Side-chain swaps in a minibinder for 7,8-dihydroneopterin aldolase

The target is 7,8-dihydroneopterin aldolase from Gammaproteobacteria.

Target sequence: MDKLQIAGLRVSAVIGVHAWERQLRQPLLIDLSLEMDATAAAASDQIDDALDYGAVARRVTELIETSSFQLIETLAESIASTVLDEFAPASITVKIDKPGAVPRAQGVSIEIKRS

Starting binder sequence: NLENEIRKERKNTQADVFMKAAKNLKKKAKKLGEELTEELLEKVIKELERVKVMVAEIEDDDDIEKKFDKIAKILDRIHDFLDKAFDKLEALAQ

This is the structural model for those sequences.
């Protein structure tokens, strides 16, 4: 199974459990990996036969920017189900990194895989 | 080195988040200012200026967790106070 990867997508989101976090946007780093079959697109060289990674990135960006989840786990699940429903890859892996959330760590992240 | 630069960037990111939160609460307090007593408004502004000083004093040292926690708790307390004040004004306006 081939993989299409969108790495380092920077999106601002309302995220977190603190009351003051509910009224501001914080930067998140998103990595997406989609399992798919690229054979048809490679044979035809037609965009209509390819998984549209630009559309995936735009849709995920829009979802994150309009969301207000408390937990990165919940946001990751929402991204995964949305991409599966609307783009139908064989599977998706979503990684969300929230920089600075734990001061002695380089970051806190969640990685989930759904199919 | 690269690891130190990553930690510095992430520390600065959280400091920016704290500063944005303080700025938002200051705007909220000033919007309510005519409905608050001058004493209460001055107290909220003083606490928010203290947050700004605390953010500026954040260093990658042994106290960083305590500083983050203290800043977050002060912001929570101010938010709760302003939320309750705003709810009172909405109730009066019906």
């Amino acid at each position: 199974m081939d993989k299409l990867q969108i790495a380092g997508l920077r999106v601002s989101a309302v995220i977190g459990v603190h009351a003051w976090e509910r009224q501001l946007r914080q930067p998140l780093l998103i990595d997406l990996s989609l399992e798919m079959d690229a054979t048809a697109a490679a044979a035809s060289d037609q965009i209509d036969d390819a998984l549209d990674y630009g559309a995936v990135a735009r849709r995920v960006t829009e979802l994150i920017e309009t969301s207000s989840f408390q937990l990165i786990e919940t946001l990751a699940e929402s991204i995964a189900s949305t991409v599966l429903d609307e783009f139908a890859p064989a599977s998706i892996t979503v990684k969300i990194d929230k920089p600075g959330a734990v001061p002695r760590a380089q970051g806190v992240s969640i990685e989930i895989k759904r199919s | 080195n690269l690891e130190n630069e990553i930690r510095k960037e992430r520390k600065n990111t959280q400091a920016d988040v704290f500063m944005k939160a303080a700025k938002n609460l200051k705007k909220k307090a000033k919007k309510l200012g005519e409905e608050l007593t001058e004493e209460l408004l001055e107290k909220v502004i003083k606490e928010l200026e203290r947050v700004k000083v605390m953010v500026a004093e954040i260093e990658d040292d042994d106290d960083i967790e305590k500083k983050f926690d203290k800043i977050a708790k002060i912001l929570d307390r101010i938010h709760d106070f302003l939320d309750k004040a705003f709810d009172k004004l909405e109730a009066l306006a019906q």

Every structure and binding effect here is a computer prediction, not a measurement.

What happens when we swap aspartate 63 to leucine in the binder's third helix?

Result: The mutant ranks better and becomes the incumbent. Neither side chain keeps a steady hold on the target, so the benefit is probably indirect. The binder shifts: its Arg7 replaces Ile6 against target Gln106, its Lys11 gains hydrogen bonds to the target backbone at Pro103 and Ala105, and its Asp62 and Ile64 lose their contacts.

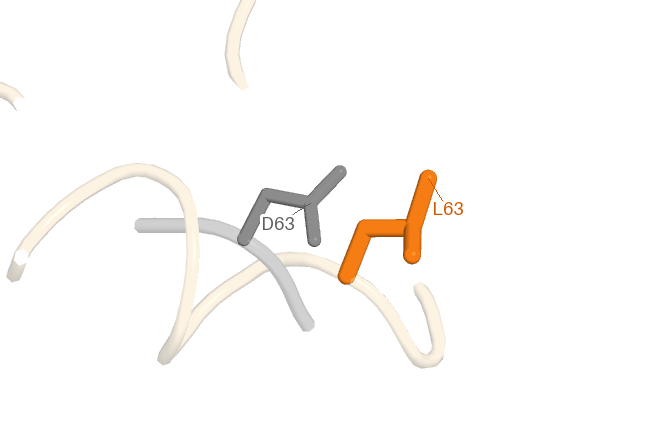
Aspartate 63 (gray) to leucine (orange), with the old binder laid onto the new pose and no target residue (blue in other close-ups) near enough to draw. Only one of the repeated predictions is pictured each time, with dashes for its possible hydrogen bonds; the text goes by what most predictions agree on, which may be fewer bonds.

What about lysine 11 to threonine and glutamine 14 to arginine in the first helix, with leucine 82 to isoleucine in the third?

Result: This mutant ranks far worse. In the incumbent, Lys11 and Gln14 hydrogen-bond to the backbone of the target loop around Pro103, and Leu82 rests on target Trp20. The mutant cannot be placed reliably, and no single swap can take the blame.

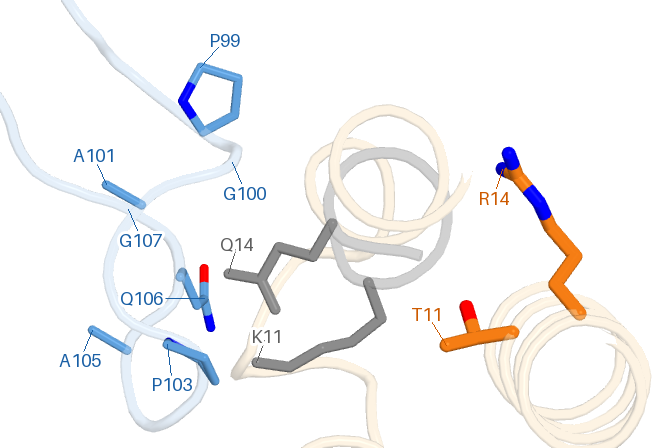
Glutamine 14 to arginine and lysine 11 to threonine, overlaid on the earlier pose near target Pro99, Pro103 and Ala105.

How does glutamine 14 to tryptophan fare alone?

Result: It is predicted to bind far more weakly. Tryptophan keeps the hydrogen bond to target Pro99 and lies against Gly100 and Ala101, but loses the bond to Ala105. Binder Lys11 and Asn24 also lose bonds to the target backbone. Glutamine's slim amide can both donate and accept hydrogen bonds, which likely suits this loop better than a bulky ring.

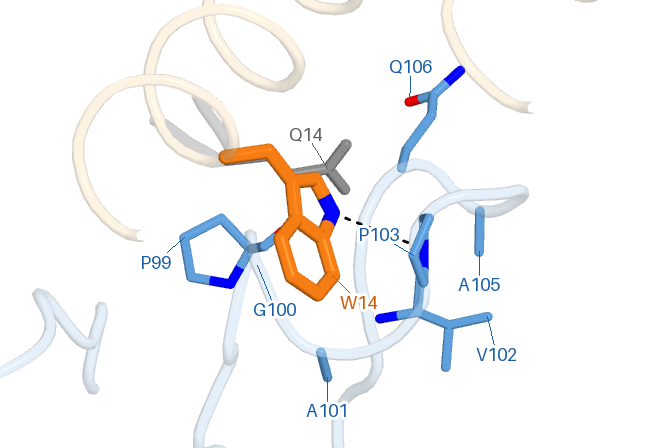
Glutamine 14 to tryptophan, beside target Pro99, Gly100, Ala101 and Ala105.

What if the first helix takes arginine 10 to glutamine, threonine 13 to isoleucine and glutamine 14 to threonine?

Result: The combination is inferior by the score. Binder Gln10 loses arginine's salt bridge to target Asp97, and the shorter Thr14 no longer bonds to the loop backbone. Binder Ile13 and Glu9 gain contacts with the target's own Arg10, apparently too little to compensate.

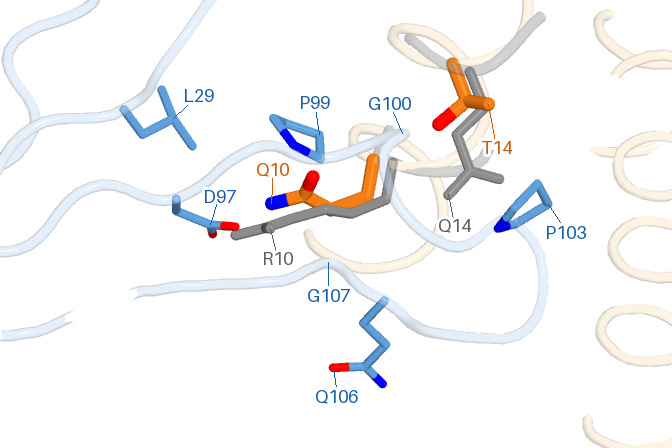
Glutamine 14 to threonine and arginine 10 to glutamine, with target Asp97, Pro99, Gly100 and Gln106.

How do valine 17 to leucine, alanine 21 to aspartate and phenylalanine 86 to valine work together?

Result: The mutant ranks far worse. All three original residues touch target Trp20, two from the first helix and Phe86 from the third. A new charge and a lost aromatic ring may spoil that nonpolar setting, though the mutant's placement is too uncertain to tell.

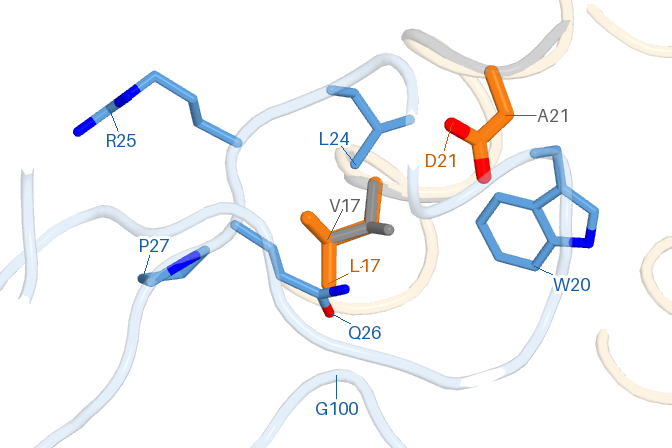
Valine 17 to leucine and alanine 21 to aspartate, overlaid on the earlier pose near target Trp20, Leu24 and Gln26.

What does arginine 10 to glutamine do by itself?

Result: Predicted binding is far weaker, and no dependable pose emerges. The incumbent's Arg10 pairs with Asp97 on a target strand, lies along Pro99 and Gln106, and bonds to the Gln106 backbone. Glutamine is shorter and neutral, so the loss of reach and charge is a likely cause.

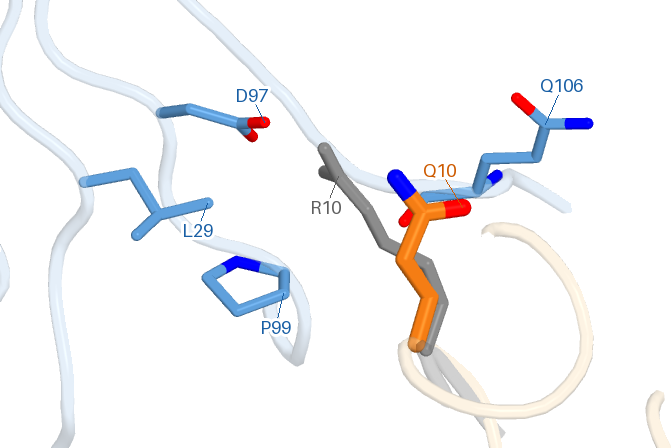
Arginine 10 to glutamine, with target Leu29, Asp97, Pro99 and Gln106.

What comes of aspartate 76 to glutamate, in the third helix?

Result: By the score, it is far inferior. The longer acid keeps the salt bridge to target Arg104 and adds contact with Pro103, but the binder sits in a different pose. The local contacts do not explain the drop.

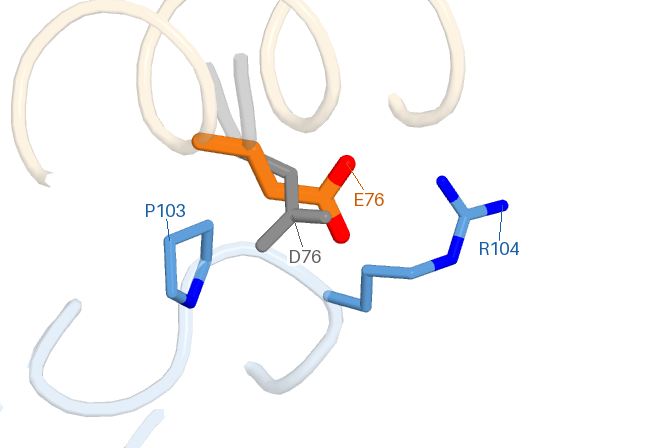
Aspartate 76 to glutamate, beside target Pro103 and Arg104.

How does the first helix respond to alanine 21 to methionine?

Result: The mutant ranks far worse and has no trustworthy placement. Binder Ala21 sits directly against target Trp20, which suggests that there is room for a methyl group and little more.

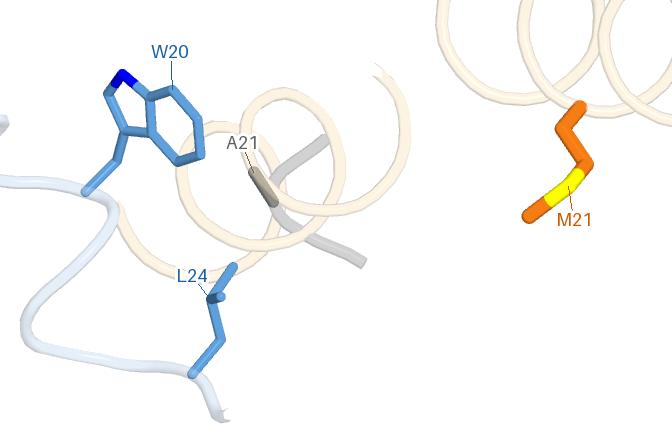
Alanine 21 to methionine, overlaid on the earlier pose near target Trp20 and Leu24.

What follows from glutamine 14 to leucine, leucine 75 to aspartate and leucine 82 to phenylalanine?

Result: This trio is predicted to bind far more weakly, and its pose is uncertain. Leucine cannot make the side-chain hydrogen bonds of binder Gln14. In the third helix, aspartate puts a charge where Leu75 meets target Pro103, and phenylalanine adds bulk by target Trp20. Any of these could contribute.

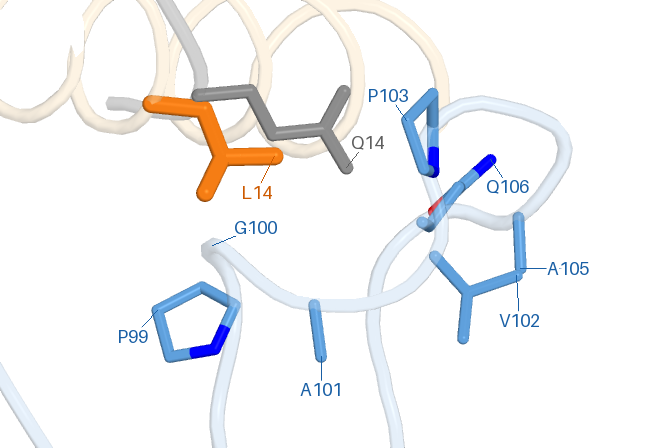
Glutamine 14 to leucine, overlaid on the earlier pose near target Pro99, Gly100 and Ala105.

What is the effect of arginine 7 to asparagine, early in the first helix?

Result: It ranks worse. The long binder Arg7 lies against target Gln106, which asparagine only grazes, so reach seems to matter here. Farther away, binder Leu82 also loses touch with target Trp20.

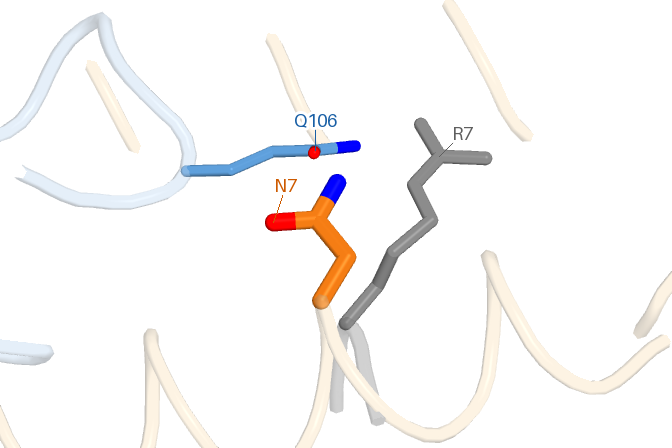
Arginine 7 to asparagine, beside target Gln106.

What if we combine threonine 13 to isoleucine, lysine 20 to glutamine and aspartate 76 to glutamate?

Result: The mutant is predicted to bind more tightly, and all three swaps pass into the incumbent. Binder Ile13 offers target Pro27 and Pro99 a more nonpolar surface than threonine does. Binder Gln20 settles against target Leu24, which lysine hardly meets, and Glu76 adds packing against target Pro103 and Arg104 while keeping the salt bridge. Elsewhere, binder Glu9 pairs with target Arg10, and binder Val17 leaves target Trp20. No swap can claim the gain, and since Glu76 alone ranks far worse, its effect appears to depend on its company.

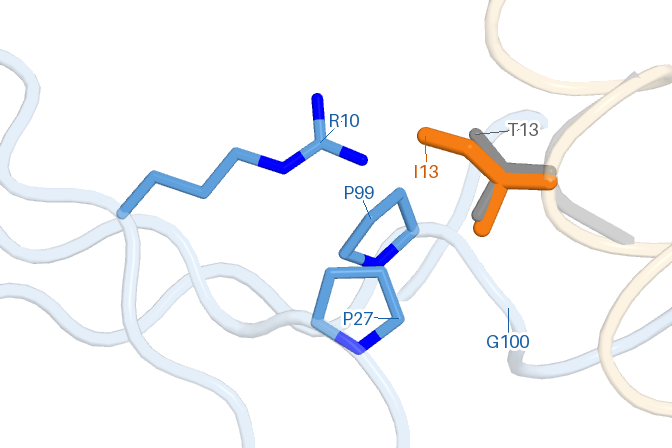
Threonine 13 to isoleucine, with target Arg10, Pro27, Pro99 and Gly100.

How does phenylalanine 18 to alanine, in the first helix, turn out?

Result: It is far inferior by the score, with no reliable pose. The ring of binder Phe18 spans target Trp20 and Pro103, linking a helix and a loop of the target. Alanine probably leaves a gap between them.

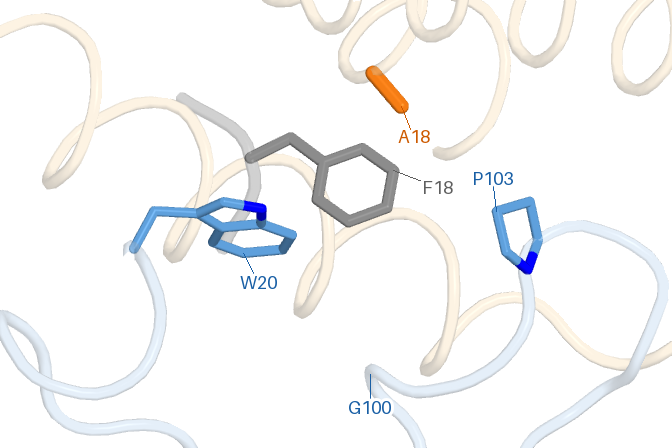
Phenylalanine 18 to alanine, overlaid on the earlier pose near target Trp20, Gly100 and Pro103.

And isoleucine 13 to valine?

Result: The ranking is essentially unchanged, and the incumbent keeps Ile13. Both branched side chains rest on target Pro27 and Pro99, so isoleucine's extra carbon seems to add little.

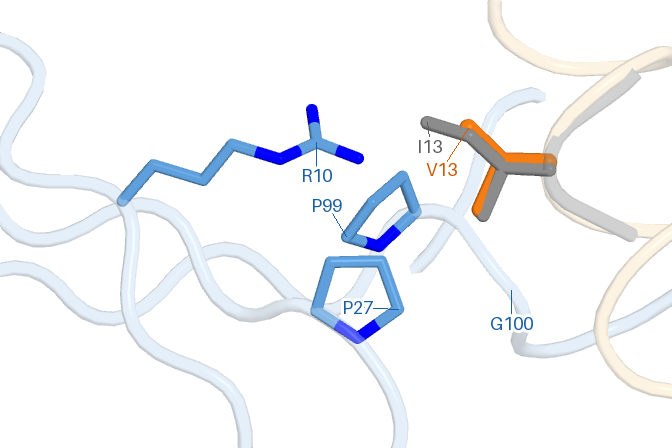
Isoleucine 13 to valine, with target Arg10, Pro27, Pro99 and Gly100.

What do asparagine 24 to aspartate, alanine 72 to threonine and leucine 82 to lysine do as a set?

Result: Together they rank far worse. In the binder's first helix, Asp24 lacks the amide that donates a hydrogen bond to the backbone of target Gln23. In the third, Thr72 gains contact with target Arg104, while Lys82 still touches target Trp20 but brings a charge to it. Binder Lys11 and Gln14 also lose some backbone bonding, so the cause may be shared.

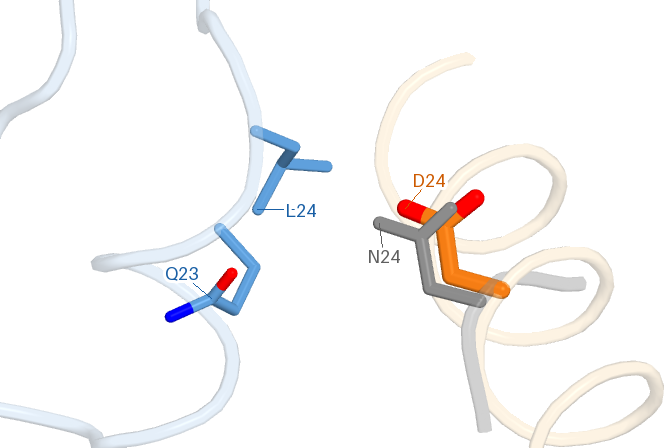
Asparagine 24 to aspartate, beside target Gln23 and Leu24.

What happens with histidine 79 to methionine, in the third helix?

Result: This mutant is superior by the score and takes over as the incumbent. Methionine touches the same target residues as histidine, namely His18, Trp20 and Pro103, and binder Ala72 now meets target Arg104. A flexible, nonpolar chain plausibly fits among these rings better than a rigid, polar one.

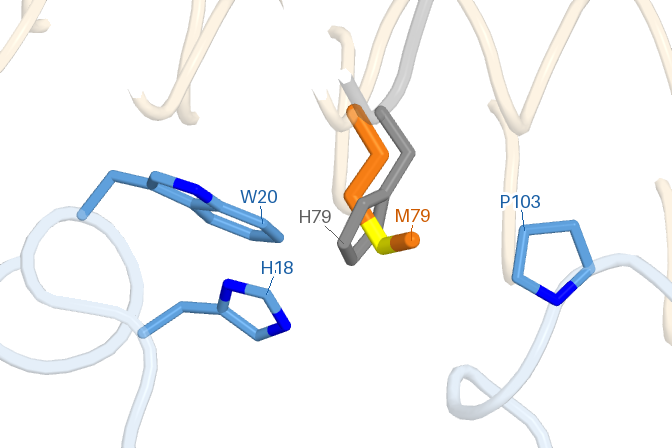
Histidine 79 to methionine, among target His18, Trp20 and Pro103.

How about alanine 21 to leucine, glutamate 76 to phenylalanine and aspartate 83 to methionine?

Result: Binding is predicted to be far weaker. Binder Leu21 adds contact with target Leu24, but the third helix loses both the Glu76 salt bridge to target Arg104 and the Asp83 hydrogen bonds to target His18 and Trp20. Binder Phe18 also comes off Trp20. Extra nonpolar bulk seems a poor trade for these interactions, though the swaps cannot be judged separately.

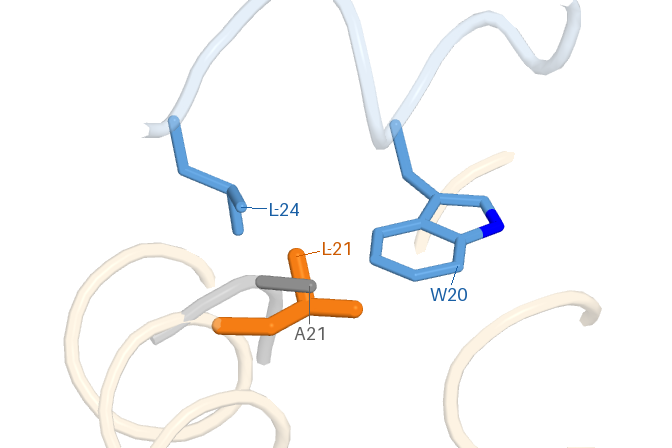
Alanine 21 to leucine, beside target Trp20 and Leu24.

How does glutamine 14 to tryptophan fare in the present incumbent?

Result: Again it ranks far worse, this time without a credible pose. Binder Gln14 now bonds to the target backbone at Pro99, Ala101 and Ala105, a network that tryptophan is unlikely to reproduce.

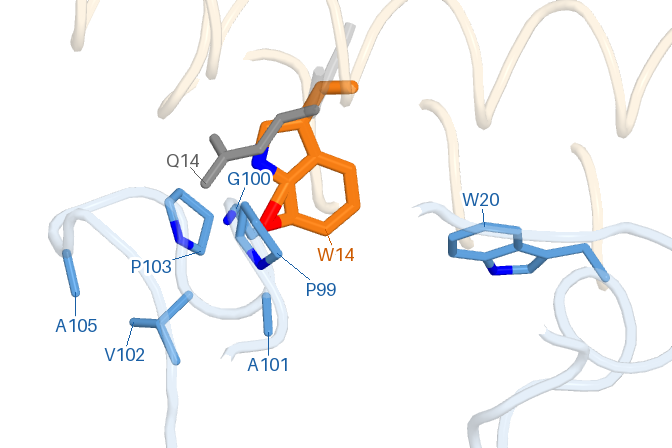
Glutamine 14 to tryptophan, with target Trp20, Pro99, Ala101 and Ala105.

What comes of valine 17 to isoleucine, alanine 72 to leucine and leucine 82 to isoleucine?

Result: The mutant is inferior by the score. Binder Ile17 adds target Trp20 and Pro27 to its neighbors, and positions 72 and 82 keep their partners, but binder Asp69 loses its salt bridge to target Arg104. That loss may outweigh the added packing.

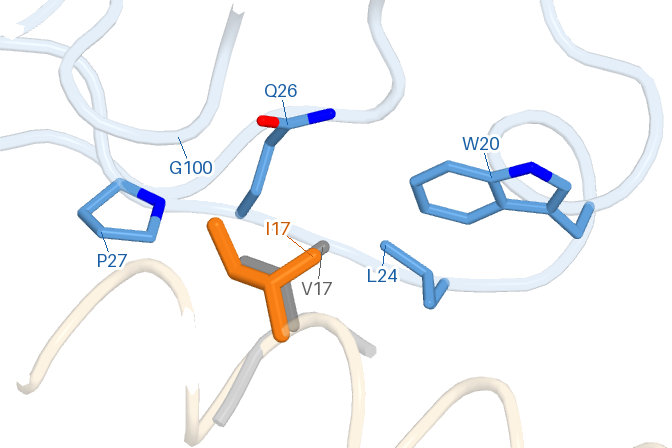
Valine 17 to isoleucine, with target Trp20, Leu24, Gln26 and Pro27.

What does arginine 10 to glutamine do in this incumbent?

Result: It ranks worse. Binder Gln10 still touches target Pro99 and bonds to the Gln106 backbone, but the Asp97 salt bridge is gone. Binder Gln14 also trades its bonds to target Pro99, Ala101 and Ala105 for a bond to Gly100, suggesting that the arginine helps hold its neighbor in register.

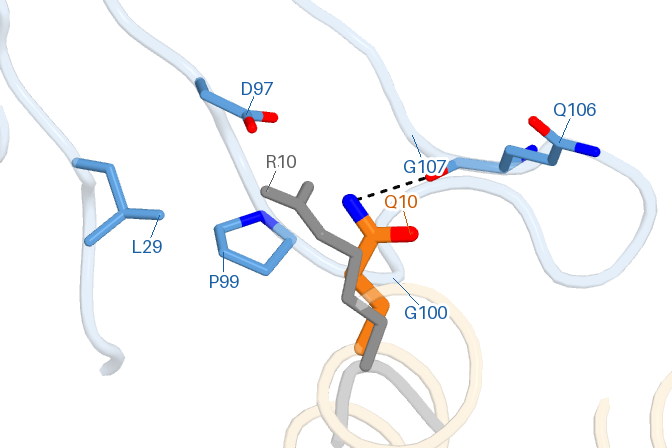
Arginine 10 to glutamine, with target Asp97, Pro99, Gly100 and Gln106.

The best design overall carries threonine 13 to isoleucine, lysine 20 to glutamine, aspartate 63 to leucine, aspartate 76 to glutamate and histidine 79 to methionine. It ranks far better than the start, and its interface is predicted with confidence.

Final binder sequence: NLENEIRKERKNIQADVFMQAAKNLKKKAKKLGEELTEELLEKVIKELERVKVMVAEIEDDDLIEKKFDKIAKILERIMDFLDKAFDKLEALAQ

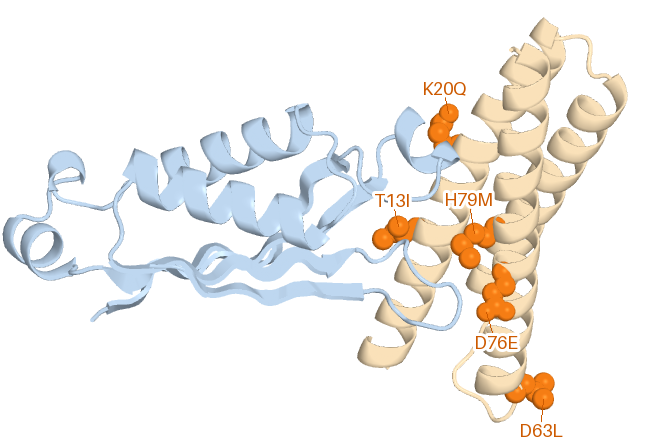
The whole final complex, with the target pale blue, the binder pale orange and the side chains that differ from the start as orange spheres.

So what does this target want? Along its stretch from Asp97 to Gln106, the predictions favor long polar side chains on the binder's first helix. The clearest cases are Arg10, which pairs with target Asp97, and Gln14, whose amide bonds to the loop backbone. Every mutant that replaces either ranks worse. Binder Arg7 adds useful reach, Lys11 supplies further backbone bonds, and position 13 does about equally well with isoleucine or valine.

Around target Trp20 and Pro103, the predictions favor nonpolar binder residues of fitting size: an aromatic ring at 18, a small alanine at 21 and methionine over histidine at 79. Binder Leu75, Leu82 and Phe86 complete this surface, though they are only swapped in combinations. Acids border it, with binder Asp69 and Glu76 facing target Arg104, and binder Asp83 bonding to target His18 and Trp20.

The predictions argue against shortening binder Arg7 or Arg10, replacing Gln14, hollowing out Phe18 or enlarging Ala21. More tentatively, they disfavor putting charges into the nonpolar patch or trading its bordering acids for greasy residues. They also favor judging each swap within the whole pose, since binder Leu63 helps without a steady target contact, and Glu76 is part of an improvement only alongside other swaps.